# Side-chain changes in a minibinder against SPT4

The target is transcription elongation factor SPT4 from Dikarya.

Target sequence: MSSRSERACMLCGIIQPMKSFIDYGCPNCESLLHYQYNDNKQVQDCTSPSFEGLVALGEDNKGSWVARWLRIDSFTAGLYAVKVNGKLPPSIIAELEEQNVIYRPRDGSAED

Starting binder sequence: GRRNRLYPLRDPRTGRPLLVEIDADGRPVALDSPFPRASSDAEAERLMREALEDARRDGLRVPPERPISAAELARLWAALRR

This is the structural model for those sequences.
Amino acid sequence: MSSRSERACMLCGIIQPMKSFIDYGCPNCESLLHYQYNDNKQVQDCTSPSFEGLVALGEDNKGSWVARWLRIDSFTAGLYAVKVNGKLPPSIIAELEEQNVIYRPRDGSAED
Amino acid sequence: GRRNRLYPLRDPRTGRPLLVEIDADGRPVALDSPFPRASSDAEAERLMREALEDARRDGLRVPPERPISAAELARLWAALRR
Repeated sequence: MSSRSERACMLCGIIQPMKSFIDYGCPNCESLLHYQYNDNKQVQDCTSPSFEGLVALGEDNKGSWVARWLRIDSFTAGLYAVKVNGKLPPSIIAELEEQNVIYRPRDGSAED
Repeated sequence: GRRNRLYPLRDPRTGRPLLVEIDADGRPVALDSPFPRASSDAEAERLMREALEDARRDGLRVPPERPISAAELARLWAALRR
């Protein structure tokens, strides 16, 4: 059922095998986190093997109340963790802020 | 347009509440389990009630909770996975 190779992106919550992050990056966050261009280090630092809960989004999720309520309605179809244990490294947070992206941790501390 | 519907369900193995969203064409578009956000069954019930109240406040119709078999639940998960 659960795979030890699965990880959740700390920024968007999508759950993928580690190999998918390495080979293809994150379908939602690649322009920000650049998983494909950084050996395995970016994946190790910005995804977490410790996540809880599952939300499945289908292809037609743009009008989904659940997706909007969870703040993932702009994201691709896929599996998402409700809670992702871990935070992005401070240097990555700073880089996101330089791009006017405010990091909202998915560890259960964010309310919006 | 026609609006999506939220169906409160109950996991037949654990008794915990689940929420499925179905689009106007009858296709599932989201399935949310409040389990990891809840430290107890009572908290899961409270969180589900709050979510349904918020959805109704946003204008969604929320039918009464209906039972779901383990086979139906597995089919919902399969329909949502890619």

All structures and outcomes here come from comparing computed predictions, and none is measured.

## The binder's strands and a nearby loop

The first candidate carries L6Y in the binder's first strand, where leucine rests against target W65. L6Y makes predicted binding weaker, so the starting design remains the reference. The variant cannot be placed reliably on the target, which leaves its contacts unknown. Tyrosine may be too bulky for the space beside the tryptophan.

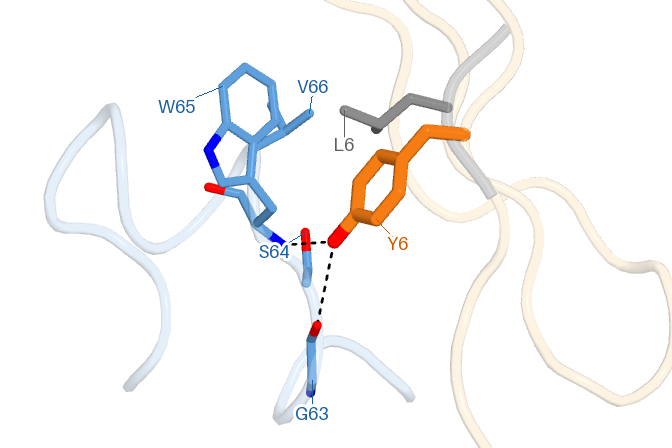
Binder change L6Y, with the old side chain in gray, the new one in orange and target G63, S64, W65 and V66 in blue. Dashes in these pictures mark polar contacts in a single prediction; the text counts only contacts that most of the models share.

P36I replaces a binder loop proline that lies against target E52. It seems that P36I, when placed in the reference, is inconsequential for predicted binding, and it is not kept. Isoleucine touches target E52 and G53, and binder S33 gains a backbone hydrogen bond with target L54. These added contacts bring no clear benefit.

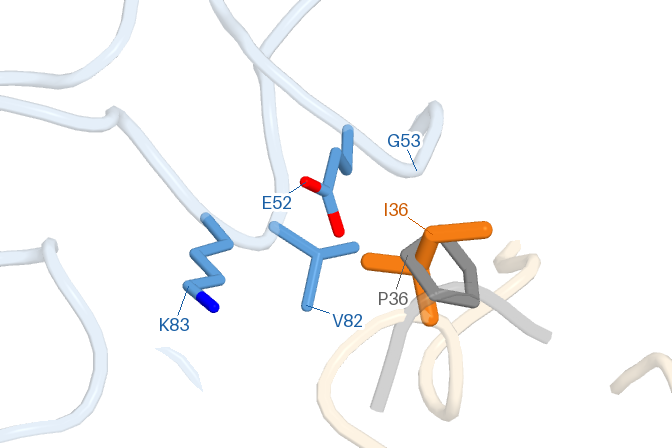
Binder change P36I near target E52, G53, V82 and K83.

D32V alters the binder's third strand, where aspartate only grazes target L54, V55, V66, W69 and L70. The change is strongly favorable for predicted binding, and this candidate becomes the reference. Valine packs against target V55 and V66, and the backbones of binder S33 and target L54 form a hydrogen bond. Binder P36 and R37 lose their respective contacts with target E52 and V82. The likely gain is that a nonpolar side chain well suited to a strand replaces a charge that is costly to bury in a hydrophobic patch.

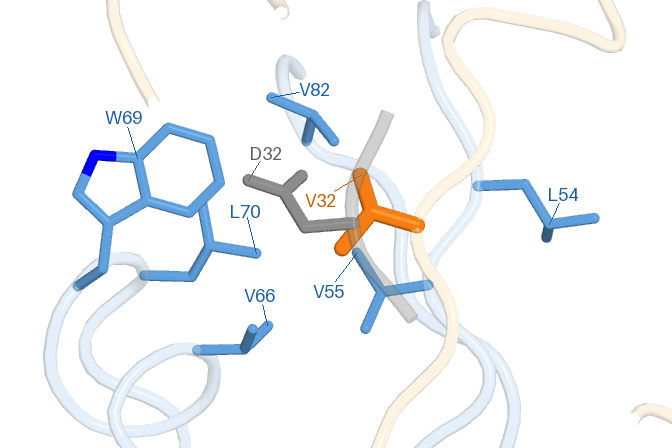
Binder change D32V among target L54, V55, V66, W69, L70 and V82.

## Around target W65 and the paired strands

D58M changes an aspartate in the binder's first helix that both touches target W65 and hydrogen-bonds to it. Carrying D58M, the binder forms a predicted interaction weaker than that of the reference, and the change is dropped. Methionine still lies against the tryptophan, but the hydrogen bond is gone. Nonpolar contact apparently cannot replace a good acceptor for the indole NH.

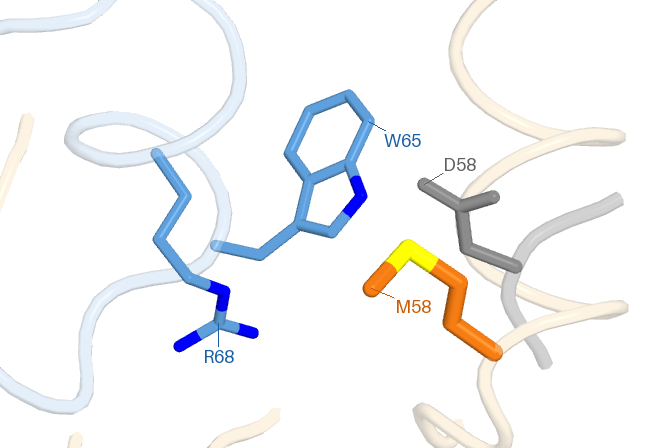
Binder change D58M beside target W65 and R68.

V29N falls in the binder's third strand, at a residue whose backbone pairs with that of target G58. V29N makes modelled binding weaker, so valine stays. Asparagine keeps the pairing, touches target D60 and hydrogen-bonds to its backbone, while binder E21 loses its packing against target W65. That loss, or asparagine's lower preference for strands, may outweigh the new contacts.

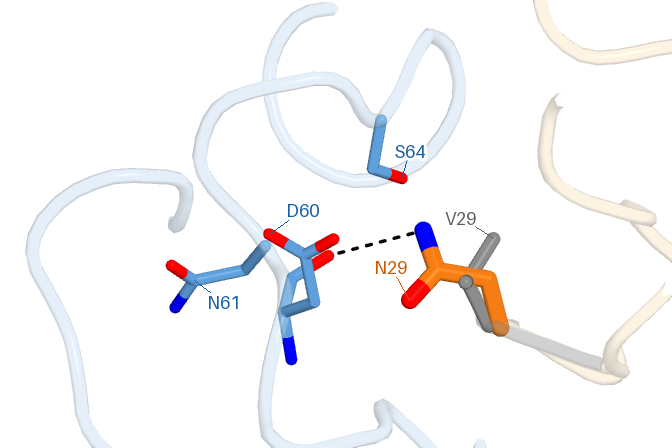
Binder change V29N near target D60, N61 and S64.

The next candidate combines L6E and F35I. Binder L6 leans on target W65, while F35, in a binder loop, only brushes target G53 and L54. Placed in the reference, the pair seems highly unfavorable to predicted binding, and neither change is kept. No dependable bound arrangement emerges. Putting a charge where leucine met the tryptophan is a plausible cause, but the effects of the two changes cannot be separated.

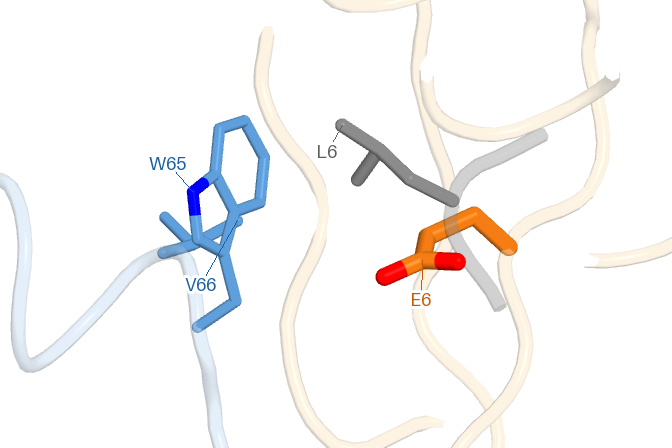
Binder change L6E beside target W65 and V66.

D58H puts histidine in place of the binder aspartate that contacts and hydrogen-bonds to target W65. It is strongly unfavorable for computed binding and is discarded. Histidine makes only a glancing contact with the tryptophan. Losing the packing as well as the hydrogen bond may explain why it fares worse than methionine.

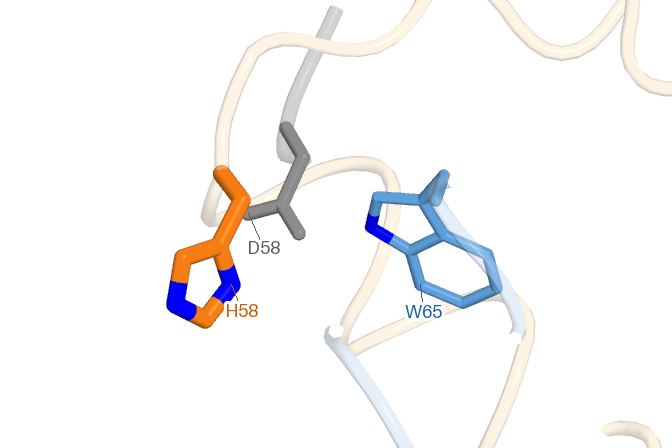
Binder change D58H beside target W65.

F35E changes the binder loop phenylalanine that skims target G53 and L54. With F35E, the binder forms a predicted interaction stronger than that of the reference, so the reference now carries D32V and F35E. Glutamate hardly touches those target residues either, although elsewhere binder D54 gains a hydrogen bond to target W69. The local contacts do not explain the gain. A polar side chain may simply suit a position with so little packing against the target.

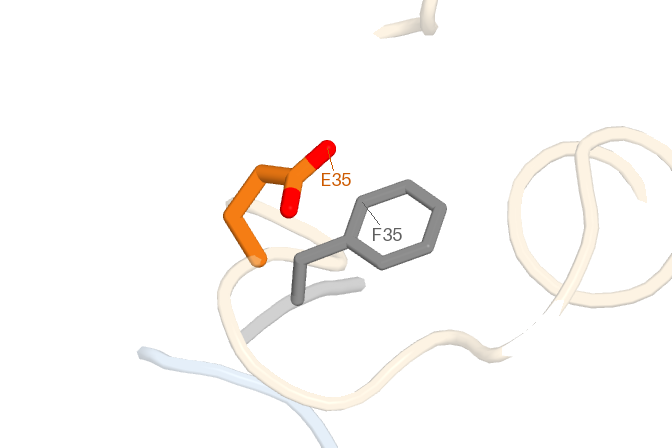
Binder change F35E, with no target residue close enough to be drawn.

D58H is now tried in this updated reference, again replacing the binder aspartate that hydrogen-bonds to target W65. It makes predicted binding weaker and is not kept. Histidine scarcely reaches target W65 and W69, and binder L6 and D54 both lose their packing against W65. This suggests that the aspartate helps hold neighboring side chains around the tryptophan.

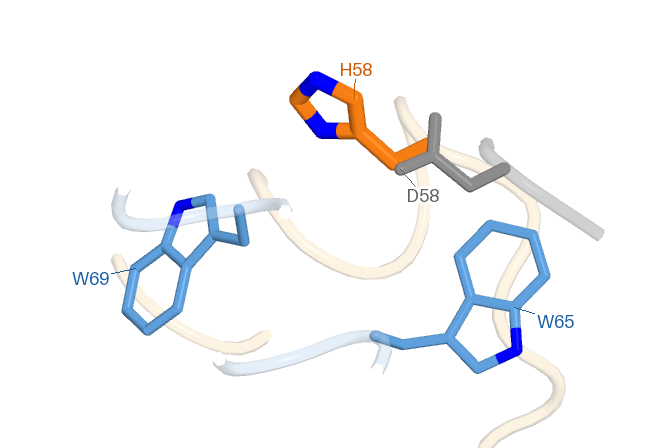
Binder change D58H with target W65 and W69.

L31Y sits in the binder's third strand, where the leucine's backbone hydrogen-bonds to that of target A56. In the reference, L31Y appears unfavorable to modelled binding, so leucine is retained. Tyrosine preserves the backbone bond and packs against target A56, and binder W77 gains contact with target L79. The contacts do not account for the decline, though the larger, more polar ring may fit poorly here.

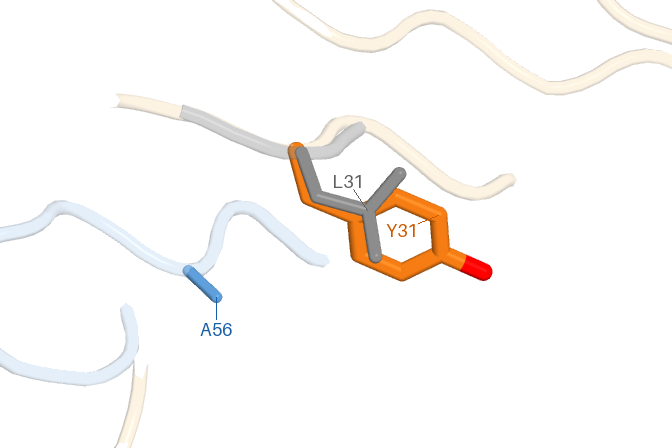
Binder change L31Y beside target A56.

L60V shortens a binder loop side chain that rests on target W65. The change is neutral for predicted binding and is not carried forward. Valine still reaches the tryptophan, and binder R82 gains a salt bridge with target E59. A smaller nonpolar group seems sufficient at this position.

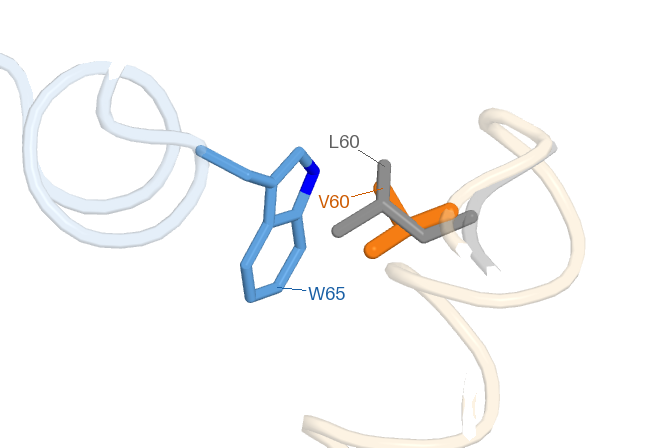
Binder change L60V beside target W65.

L60P replaces the same binder leucine against target W65. Carrying L60P, the binder forms a computed interaction that roughly matches that of the reference, which stays unchanged. Proline keeps the contact, although binder D58 loses its hydrogen bond to the tryptophan. That bond thus appears dispensable in this setting, so the cost of replacing D58 may also involve side-chain size or charge.

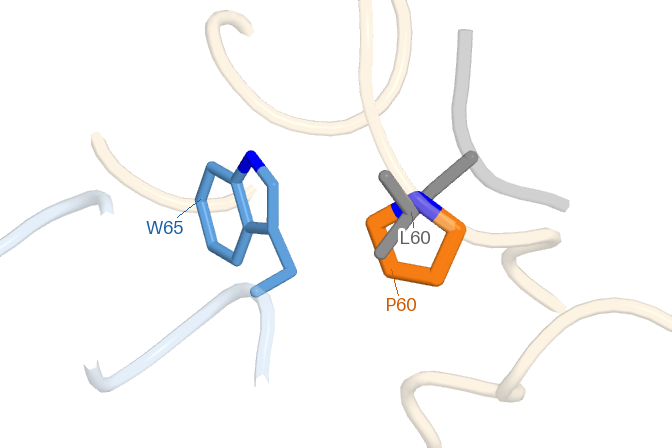
Binder change L60P beside target W65.

## The binder's helices, second strand and loop contacts

R81E reverses a charge in the binder's second helix, where arginine lies against target L79. R81E makes predicted binding essentially no different and is not adopted. Glutamate has no persistent contact with the target. Binder P36 gains contact with target G53, and binder R37 loses a hydrogen bond to the backbone of target P49. The arginine's packing and positive charge probably contribute little.

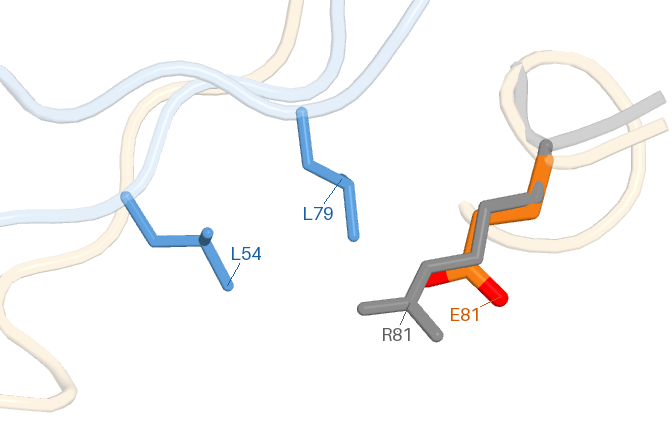
Binder change R81E near target L54 and L79.

E21K reverses a charge in the binder's second strand. The glutamate nestles against target S64, W65 and V66, hydrogen-bonding to the serine and to the backbone of W65 and V66. It seems that E21K, when placed in the reference, is highly unfavorable to predicted binding, so glutamate stays. The variant has no trustworthy placement on the target. Glutamate likely caps the exposed backbone NH groups at the start of the target helix, a role that the positive amine of lysine cannot fill.

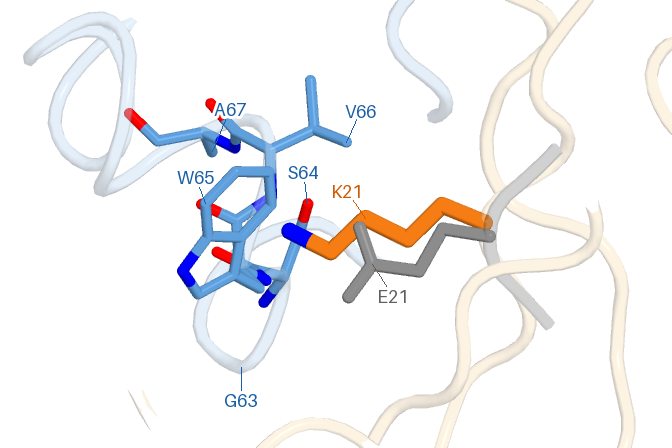
Binder change E21K, laid onto the earlier design's pose, with target G63, S64, W65, V66 and A67.

A38K and R81L come together in the next candidate. Binder A38, in a loop, has no lasting target contact, while binder R81 touches target L79. The pair is favorable for predicted binding, and both changes join the reference. Lysine hydrogen-bonds to the backbone of target P49, and leucine packs against target A56, G78 and L79. Binder E35 now lies against target F51 and L54, while binder R37 gives up its contacts with target P49 and F51. The lysine's reach and the leucine's fit to a nonpolar patch could each help, but neither is tested alone.

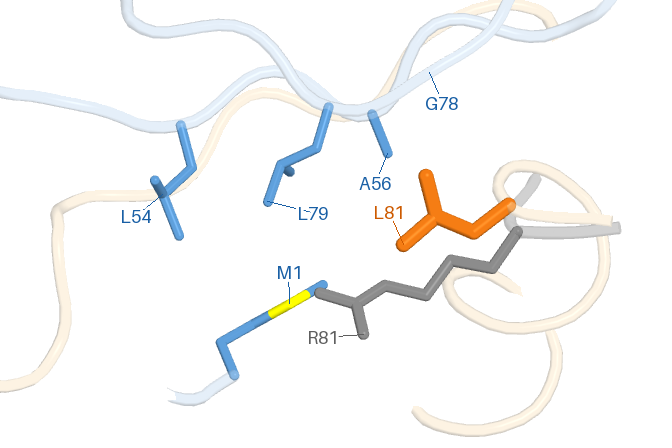
Binder change R81L with target L54, A56, G78 and L79.

A55E changes an alanine in the binder's first helix that sits against target W65. Carrying A55E, the binder forms a modelled interaction far weaker than that of the reference, and the change is dropped. Glutamate still touches the tryptophan, while binder E35 loses contact with target F51. A long, charged side chain is probably costly in a nonpolar space that suits a methyl group.

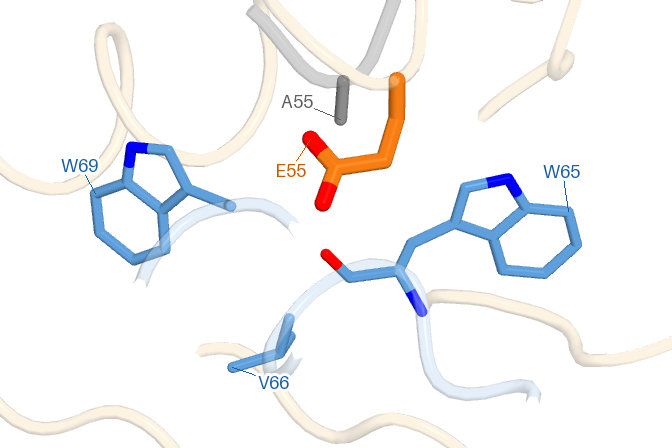
Binder change A55E near target W65, V66 and W69.

L80H replaces a leucine in the binder's second helix that contacts target A56. L80H makes predicted binding weaker, so leucine stays. Histidine keeps that contact, but neighboring binder L81 no longer packs against target G78 and L79. The polar ring may disturb how this helix settles onto the nonpolar surface.

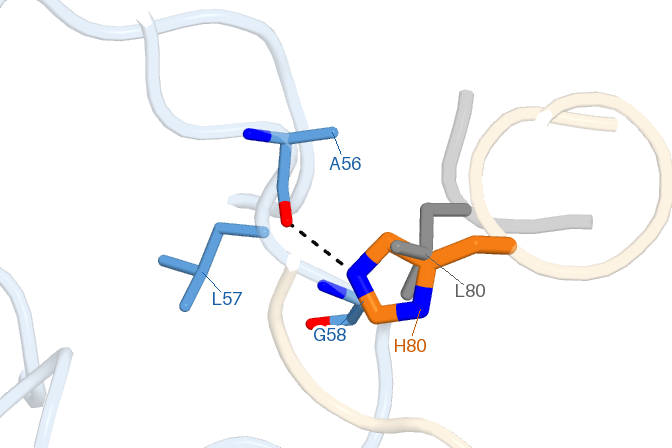
Binder change L80H near target A56, L57 and G58.

P34L and R37P alter the loop after the binder's third strand. Binder P34 only grazes target G53 and L54, and binder R37 just brushes target S3. Placed in the reference, the pair seems unfavorable to computed binding, and neither is kept. Leucine reaches target V82 and the new proline meets target E52. However, binder E35 loses its packing against target F51 and L54, and binder K38 loses its hydrogen bond to target P49. Removing one proline and adding another may reshape the loop, though neither change can be blamed individually.

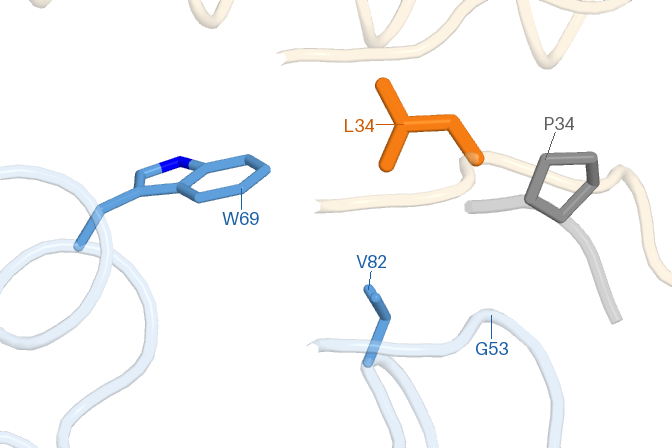
Binder change P34L with target G53, W69 and V82.

## The interface as a whole

The best design carries D32V, F35E, A38K and R81L. Its predicted binding is far better than that of the starting design, and its interface is modelled with confidence.

Final binder sequence: GRRNRLYPLRDPRTGRPLLVEIDADGRPVALVSPEPRKSSDAEAERLMREALEDARRDGLRVPPERPISAAELARLWAALLR

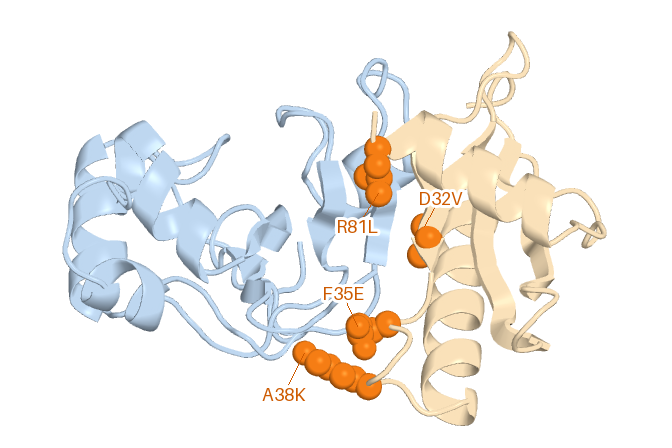
The whole final complex, with the target in pale blue, the binder in pale orange and the side chains that differ from the start as orange spheres.

The predictions favor a binder strand that pairs with the target's backbone, with binder V29, L31 and S33 bonded to target G58, A56 and L54. Within that strand, a small nonpolar side chain at position 32, facing target V55 and V66, gives the largest predicted gain.

Around target W65, they favor nonpolar side chains at binder positions 6, 55 and 60, with leucine, valine and proline all tolerated at 60. They also favor well-placed acids: binder E21 at the start of the target helix and binder D58 beside the tryptophan. Binder A51 and D54 cover target W69, though neither is varied.

In the binder's second helix, the favored design sets nonpolar W77, L80 and L81 against the patch formed by target L54, A56, G78 and L79. In the binder's loop, the predictions prefer glutamate to phenylalanine at 35, and support lysine at 38 as tested together with leucine at 81.

The predictions argue against lysine at binder position 21, glutamate at 55, methionine or histidine at 58, tyrosine at 6 or 31, asparagine at 29 and histidine at 80. They reward side chains that match the local size and polarity of the target more reliably than those that merely add contacts.